Scientist: The target is a TIGR02301 family protein from an unclassified Mesorhizobium, possibly just one domain of it. The site is a mostly helical patch rich in arginine.

Target sequence: MLKSISVPICLAAVLTAVPSQAQTQEEIENLADAAGSAAADFEACGRSSMARRIKGRFESLAAICASGNAGEDAALNAFSLGYSNRLNDISDQGGTCRGNYQSRFDVIMDGLRRAYKSC

Starting minibinder, 67 residues: NNDGGPQPSAEAVEKTKKLLAEKQKRAKELQAIVDSGGASEAEKEELEDAQFQIEYIEEQLAEVAAA

This is the structural model for those sequences.
Amino acid sequence: MLKSISVPICLAAVLTAVPSQAQTQEEIENLADAAGSAAADFEACGRSSMARRIKGRFESLAAICASGNAGEDAALNAFSLGYSNRLNDISDQGGTCRGNYQSRFDVIMDGLRRAYKSC
Amino acid sequence: NNDGGPQPSAEAVEKTKKLLAEKQKRAKELQAIVDSGGASEAEKEELEDAQFQIEYIEEQLAEVAAA
Repeated sequence: MLKSISVPICLAAVLTAVPSQAQTQEEIENLADAAGSAAADFEACGRSSMARRIKGRFESLAAICASGNAGEDAALNAFSLGYSNRLNDISDQGGTCRGNYQSRFDVIMDGLRRAYKSC
Repeated sequence: NNDGGPQPSAEAVEKTKKLLAEKQKRAKELQAIVDSGGASEAEKEELEDAQFQIEYIEEQLAEVAAA
């Protein structure tokens, strides 16, 4: 009985902050795959500095903007998974060392910048 | 409000400043080891990574201050 209703009204007041936080966490996790995949491509193509910069900036974003320790862990795991999945693809099919590394790097950094502005 | 566009929360800005201070402290410690000539390859790499993170964080804080 005490738990049956949990009067959603009280939770609704808390939810005013949750939608903003949930949107930021979702954006971080969505960026994780692209950032991790890019880091794997850069590493595989001899651009270790760019790979480390992406990783470090993603980690900073997660530390600042993720939804608590669990959210930070989820974000970092998603990054690692994107990285590992891309390395597996490169191993199977070959990677690409063509194209403008700086442009791709800038796109990833812009996404991380926007996520920070949302947190 | 006077931000005119999207801006991080005050809580996020405070966490950002704390993270910056931590990275700056660590970078100073690592720089001293490098300057002594005794840094391992891992310590040199950690210094480079800290410097990248400091650069990013400073850019974000500068944008917040300019908005």

How do they meet?

Colleague: Every structure and outcome here is computed, with no affinity measurement behind it. The binder's opening loop and first helix lie against the target's Ile64, Tyr116 and Cys119, while its second helix runs past target Arg52, Arg53, Gly56 and Arg57. Each mutant is compared with the template, meaning the best design so far.

Scientist: What happens with phenylalanine in place of Ala12, in the first helix?

Colleague: It is predicted to bind far more weakly. The alanine rests against target Cys119, and the mutant finds no reliable binding position. The rigid ring may be too bulky there.

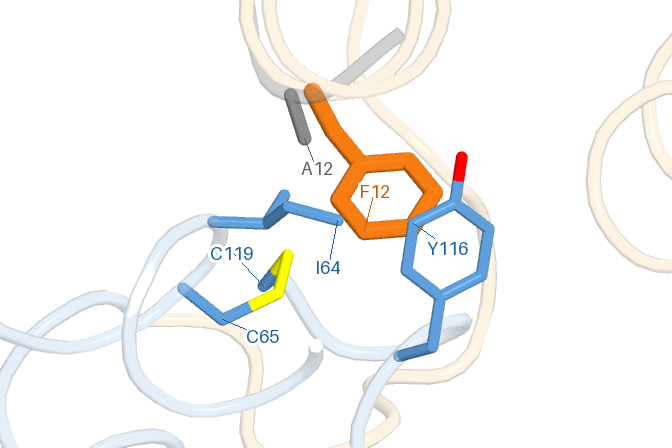
Phenylalanine in place of Ala12 near target Tyr116 and Cys119, with the old side chain gray, the new one orange and target residues blue. These views use one predicted model apiece and draw its polar contacts as dashes; the description keeps to bonds found in a majority of the models.

Scientist: And methionine in place of Ser9, with glutamate in place of Asp49?

Colleague: That mutant comes out far behind in the prediction. In the template, loop residue Ser9 hydrogen-bonds to the backbone of target Cys119, and second-helix Asp49 forms a salt bridge with target Arg52. No convincing complex emerges afterward, and either replacement could be responsible.

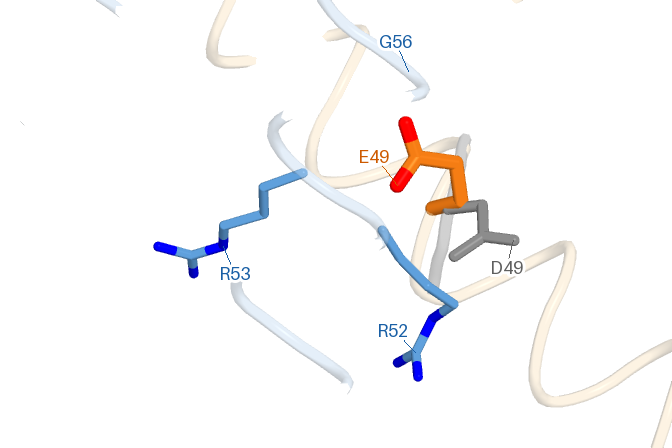
Glutamate in place of Asp49, near target Arg52 and Arg53.

Scientist: What about asparagine in place of Gln7, arginine in place of Pro8 and tyrosine in place of Phe52?

Colleague: Predicted binding is much weaker. Position 7 still grazes target Lys117, and the ring at 52 still meets target Arg53. But where Pro8 nestles against target Tyr116 and Lys117, arginine hardly reaches them. A positive charge may be unwelcome beside that lysine, though its effect isn't isolated.

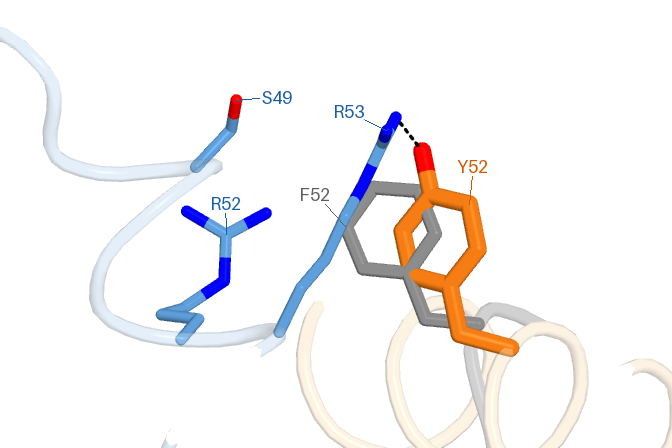
Tyrosine in place of Phe52, near target Arg52 and Arg53.

Scientist: Isoleucine in place of Ala12, phenylalanine in place of Leu19 and isoleucine in place of Tyr56?

Colleague: This mutant is predicted to bind more tightly and becomes the template. Ile12 reaches target Tyr116 as well as Cys119, Phe19 trades target Ser60 for Ala63 while keeping Ile64, and second-helix Ile56 covers target Gly56 along with Arg57. The binder shifts, and its Glu59 gains a salt bridge to target Arg53. No single replacement can claim the gain.

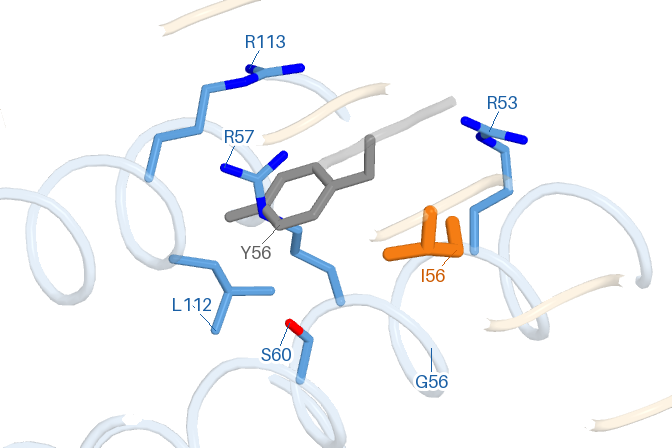
Isoleucine in place of Tyr56, near target Gly56 and Arg57.

Scientist: How does the first helix take isoleucine in place of Lys15 and leucine in place of Thr16?

Colleague: The pair falls far behind in the prediction, with no dependable docking. Lys15 only brushes target Ile64, but Thr16 sits against it and hydrogen-bonds to target Tyr116. Leucine has no hydroxyl for that bond, which may contribute.

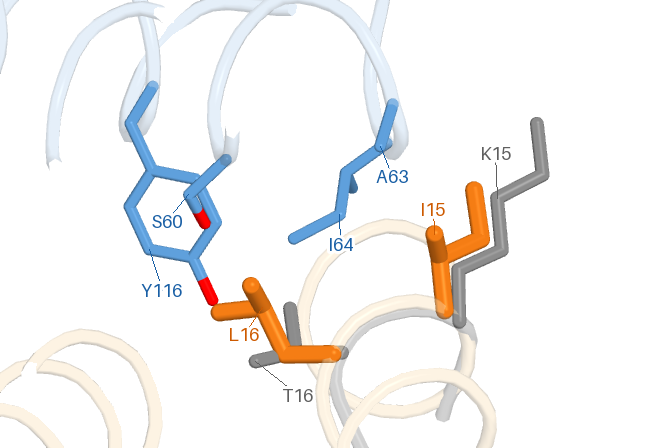
Leucine in place of Thr16 and isoleucine in place of Lys15, near target Ile64 and Tyr116.

Scientist: Serine in place of Asn2, with tryptophan in place of the binder's Glu59?

Colleague: It is expected to bind far more weakly. Position 2, in the loop, gives up only a faint touch on target Lys117. Tryptophan finds no lasting partner, and the salt bridges from binder Glu59 and Glu55 to target Arg53 both vanish, which seems the likelier cost.

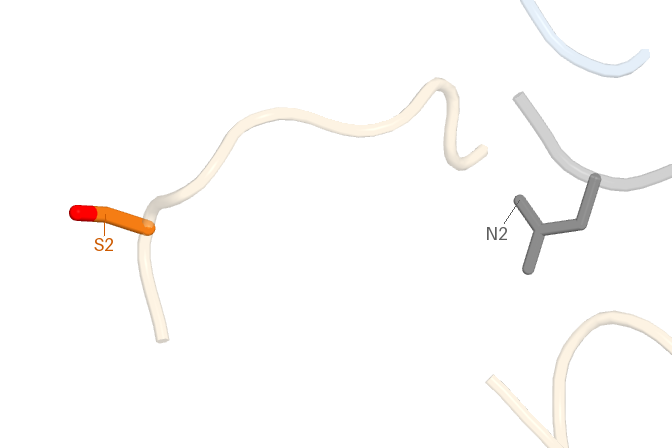
Serine in place of Asn2, with no target residue close enough to draw.

Scientist: What of glutamate in place of Asn2, proline in place of Asp3 and alanine in place of Ile56?

Colleague: That comes out behind in the prediction. Neither new loop residue holds on to the target. Alanine keeps target Gly56 but falls short of Arg57, suggesting that position 56 needs more bulk.

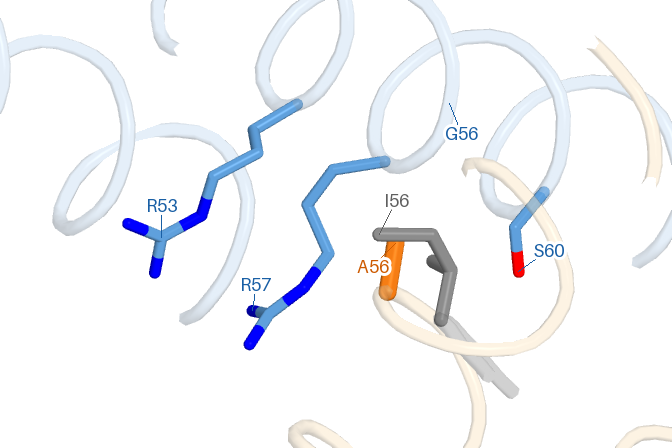
Alanine in place of Ile56, near target Gly56 and Arg57.

Scientist: And leucine in place of Asn1, aspartate in place of Glu55 and methionine in place of Glu59?

Colleague: Much weaker binding is predicted. Position 1 stays free of the target either way, while both second-helix glutamates lose their salt bridges to target Arg53. Methionine has no charge, and aspartate may be too short to reach.

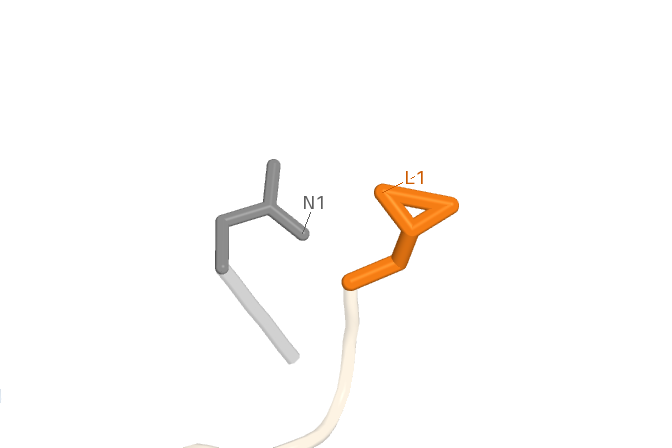
Leucine in place of Asn1, with no target residue nearby.

Scientist: What does phenylalanine in place of Ile56 do?

Colleague: It comes out ahead in the prediction and is carried forward. Isoleucine lies on target Gly56 and Arg57, whereas the ring spans Arg57, Ser60, Leu61 and Leu112. The binder shifts, bringing its Lys15 onto target Ile64. Covering the two leucines with a nonpolar ring plausibly outweighs the salt bridges lost to target Arg52 and Arg53.

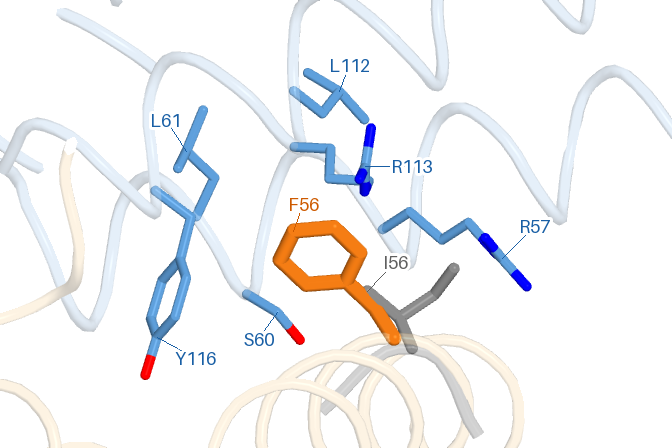
Phenylalanine in place of Ile56, near target Arg57, Leu61 and Leu112.

Scientist: Aspartate in place of Ile12, tyrosine in place of Phe52 and asparagine in place of Glu59?

Colleague: Together they are predicted to bind far more weakly, and the binder's placement becomes uncertain. In the template, Ile12 touches target Tyr116 and Cys119, Phe52 lies across target Arg52, Arg53 and Gly56, and Glu59 now pairs with target Arg57. Putting a charge in a nonpolar contact and removing one from a salt bridge could both hurt.

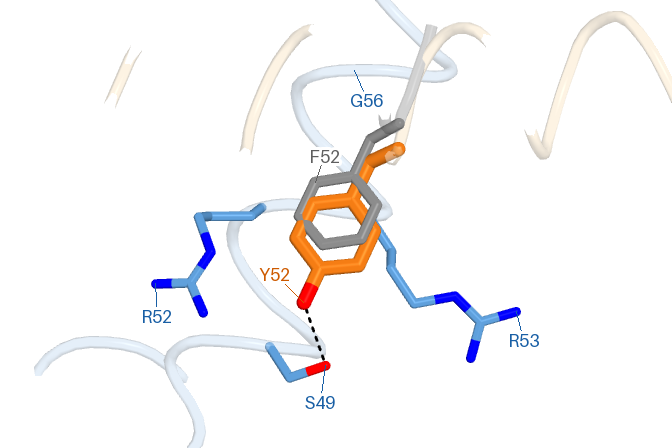
Tyrosine in place of Phe52, near target Arg52, Arg53 and Gly56.

Scientist: How about lysine in place of Gln53, in the second helix?

Colleague: Predicted binding is about unchanged, so the template stays. Both residues touch the target's Gly56 and Glu59, and lysine turns a hydrogen bond with that glutamate into a salt bridge. Losing a backbone hydrogen bond to target Ser60, and binder Asp49's bridge to target Lys55, may offset that.

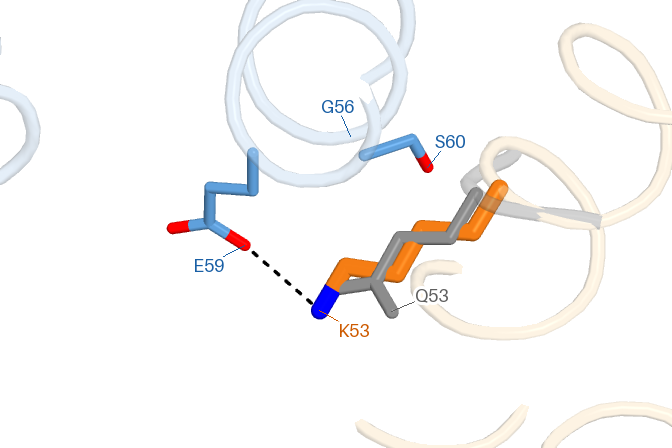
Lysine in place of Gln53, near target Glu59 and Ser60.

Scientist: And leucine in place of Phe19, with asparagine in place of Asp49?

Colleague: The mutant is predicted to bind more tightly, and both replacements enter the template. Leucine keeps target Ile64 but releases Ser60 and Ala63. Asp49 pairs with target Lys55 yet sits near the target's negative Glu59, whereas neutral asparagine hydrogen-bonds to that glutamate. Relief of repulsion is a plausible reason, although leucine's share can't be separated.

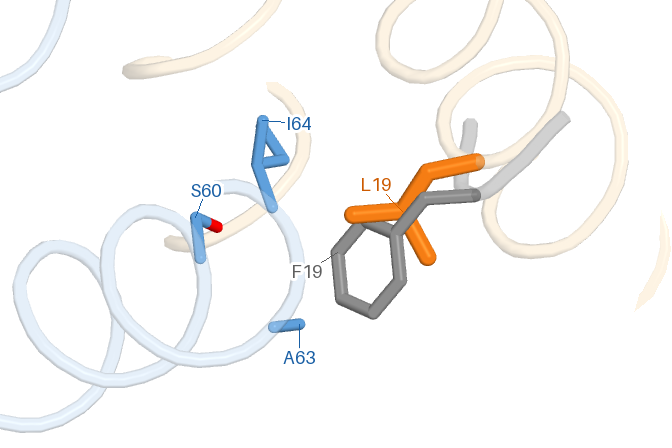
Leucine in place of Phe19, near target Ser60, Ala63 and Ile64.

Scientist: Methionine in place of Pro8, with asparagine in place of Glu55?

Colleague: The prediction puts it far behind, without a trustworthy bound arrangement. The template's Pro8 leans on target Tyr116 and Lys117, and its Glu55 bridges target Arg53 and Arg57. The loss of proline's rigidity, glutamate's charge or both may matter.

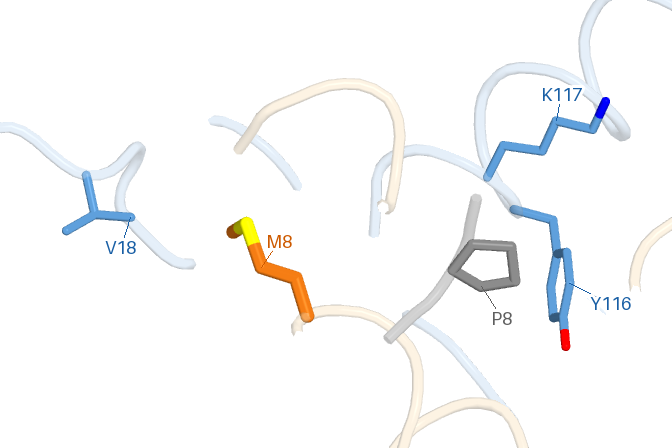
Methionine in place of Pro8, near target Tyr116 and Lys117.

Scientist: What about leucine in place of Phe56 and glutamine in place of Glu59?

Colleague: Modelled binding is far weaker. The binder shifts, and leucine touches only target Gly56, leaving Leu61 and Leu112. Glutamine hydrogen-bonds to target Arg53, replacing the salt bridge to Arg57. Both packing and charge pairing appear to suffer.

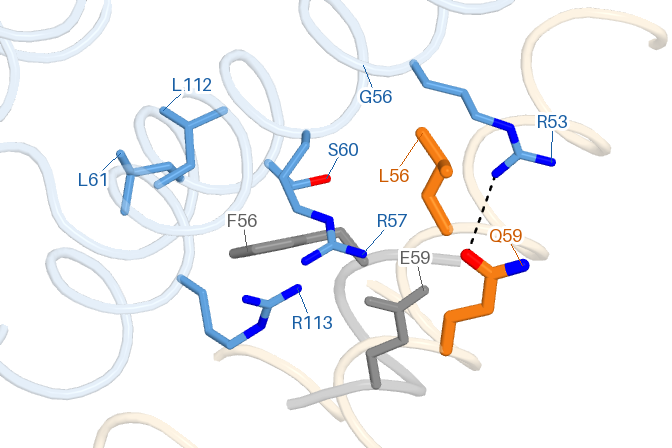
Leucine in place of Phe56 and glutamine in place of Glu59, near target Arg53, Arg57 and Leu112.

Scientist: Alanine in place of Ile12, with methionine in place of Ile57?

Colleague: It comes out roughly level in the prediction and isn't kept. Alanine holds target Cys119 but loses Tyr116, and second-helix position 57 moves from target Ser60 to Ile64. Binder Ser9 regains hydrogen bonding to Cys119 and Phe56 reaches Tyr116, perhaps compensating.

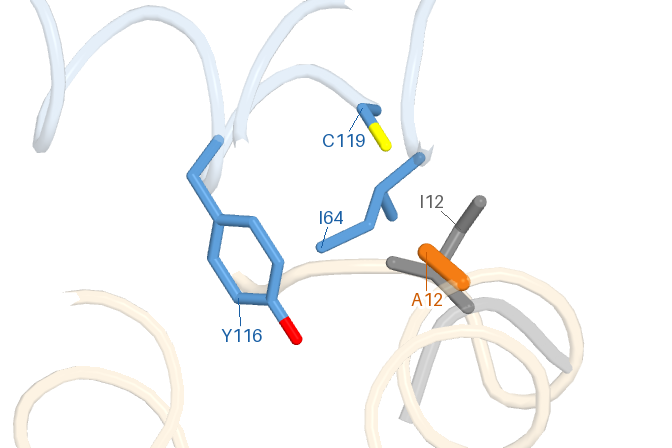
Alanine in place of Ile12, near target Tyr116 and Cys119.

Scientist: And isoleucine in place of Phe56, on this template?

Colleague: It is predicted to bind more weakly. Isoleucine settles on target Gly56 and Arg57, giving up Ser60, Leu61 and Leu112. As a lone replacement, it supports the inference that the ring's reach matters.

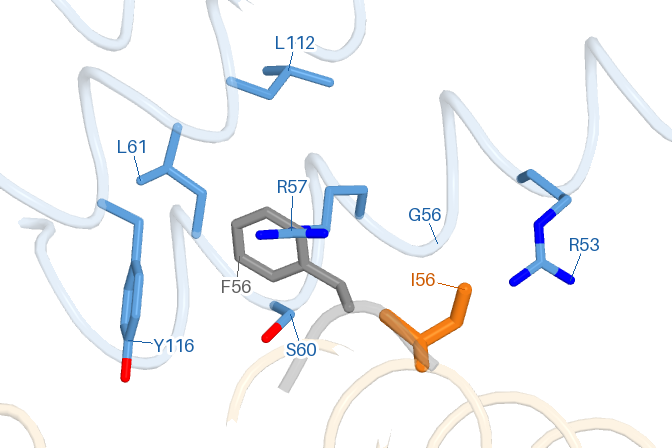
Isoleucine in place of Phe56, near target Arg57, Leu61 and Leu112.

Scientist: Asparagine in place of Lys15, with threonine in place of Gln53?

Colleague: This one lands far behind in the prediction. Lys15 lies along target Ile64 and hydrogen-bonds to its backbone, while the shorter asparagine makes no stable contact. Threonine still touches target Ser60 but hydrogen-bonds to the Gly56 backbone instead. Binder Phe56 also loses target Ser60 and Leu61, so the disturbance seems to spread.

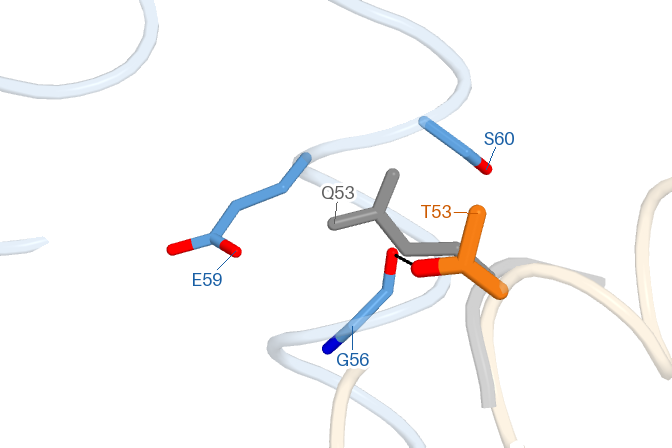
Threonine in place of Gln53, near target Gly56 and Ser60.

Scientist: What about proline in place of Lys15 and serine in place of Gln53?

Colleague: It too is predicted to bind far more weakly. Proline loses lysine's hold on target Ile64 and may distort the helix. Serine hydrogen-bonds to target Gly56 and Ser60 but lacks glutamine's packing against them. Either replacement could account for the drop.

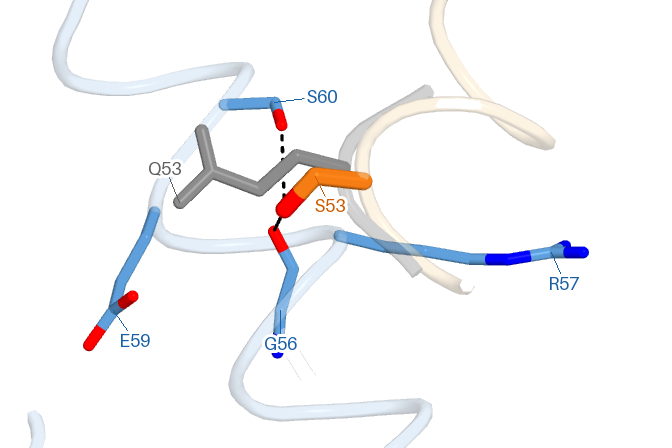
Serine in place of Gln53, near target Gly56 and Ser60.

Scientist: Which design is best overall?

Colleague: The one with isoleucine in place of Ala12, asparagine in place of Asp49 and phenylalanine in place of Tyr56, position 19 having returned to leucine. It is predicted to bind far more tightly than the start, with a confidently modelled interface.

Its sequence: NNDGGPQPSAEIVEKTKKLLAEKQKRAKELQAIVDSGGASEAEKEELENAQFQIEFIEEQLAEVAAA

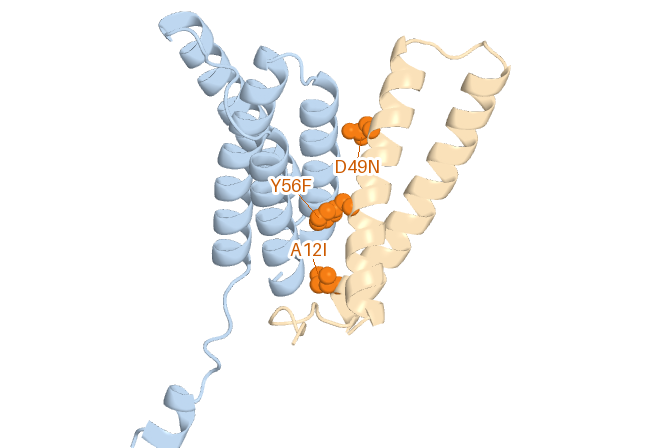
The whole final complex, with the target pale blue, the binder pale orange and side chains that differ from the start as orange spheres.

Scientist: So what does this target want from a binder?

Colleague: The predictions most clearly favor phenylalanine at binder position 56, reaching target Leu61 and Leu112. Around it, they favor glutamates at 55 and 59 facing target Arg53 and Arg57, and a neutral hydrogen-bonding residue at 49 beside the target's Glu59, though that evidence comes from combined replacements. Binder Phe52 covers target Arg52 and Arg53, and position 53 accepts a long polar side chain, glutamine or lysine. Binder Glu48 and Glu63 add flanking salt bridges but are untested.

Along the loop and first helix, the favored set is Pro8, isoleucine or alanine at 12, Lys15, Thr16 and Leu19, together meeting target Ile64, Tyr116, Lys117 and Cys119. The predictions argue against phenylalanine at 12 and smaller aliphatic residues at 56. More tentatively, they discourage a charge at 12, replacing Pro8 or Lys15, and shortening or neutralizing the glutamates that face the target's arginines.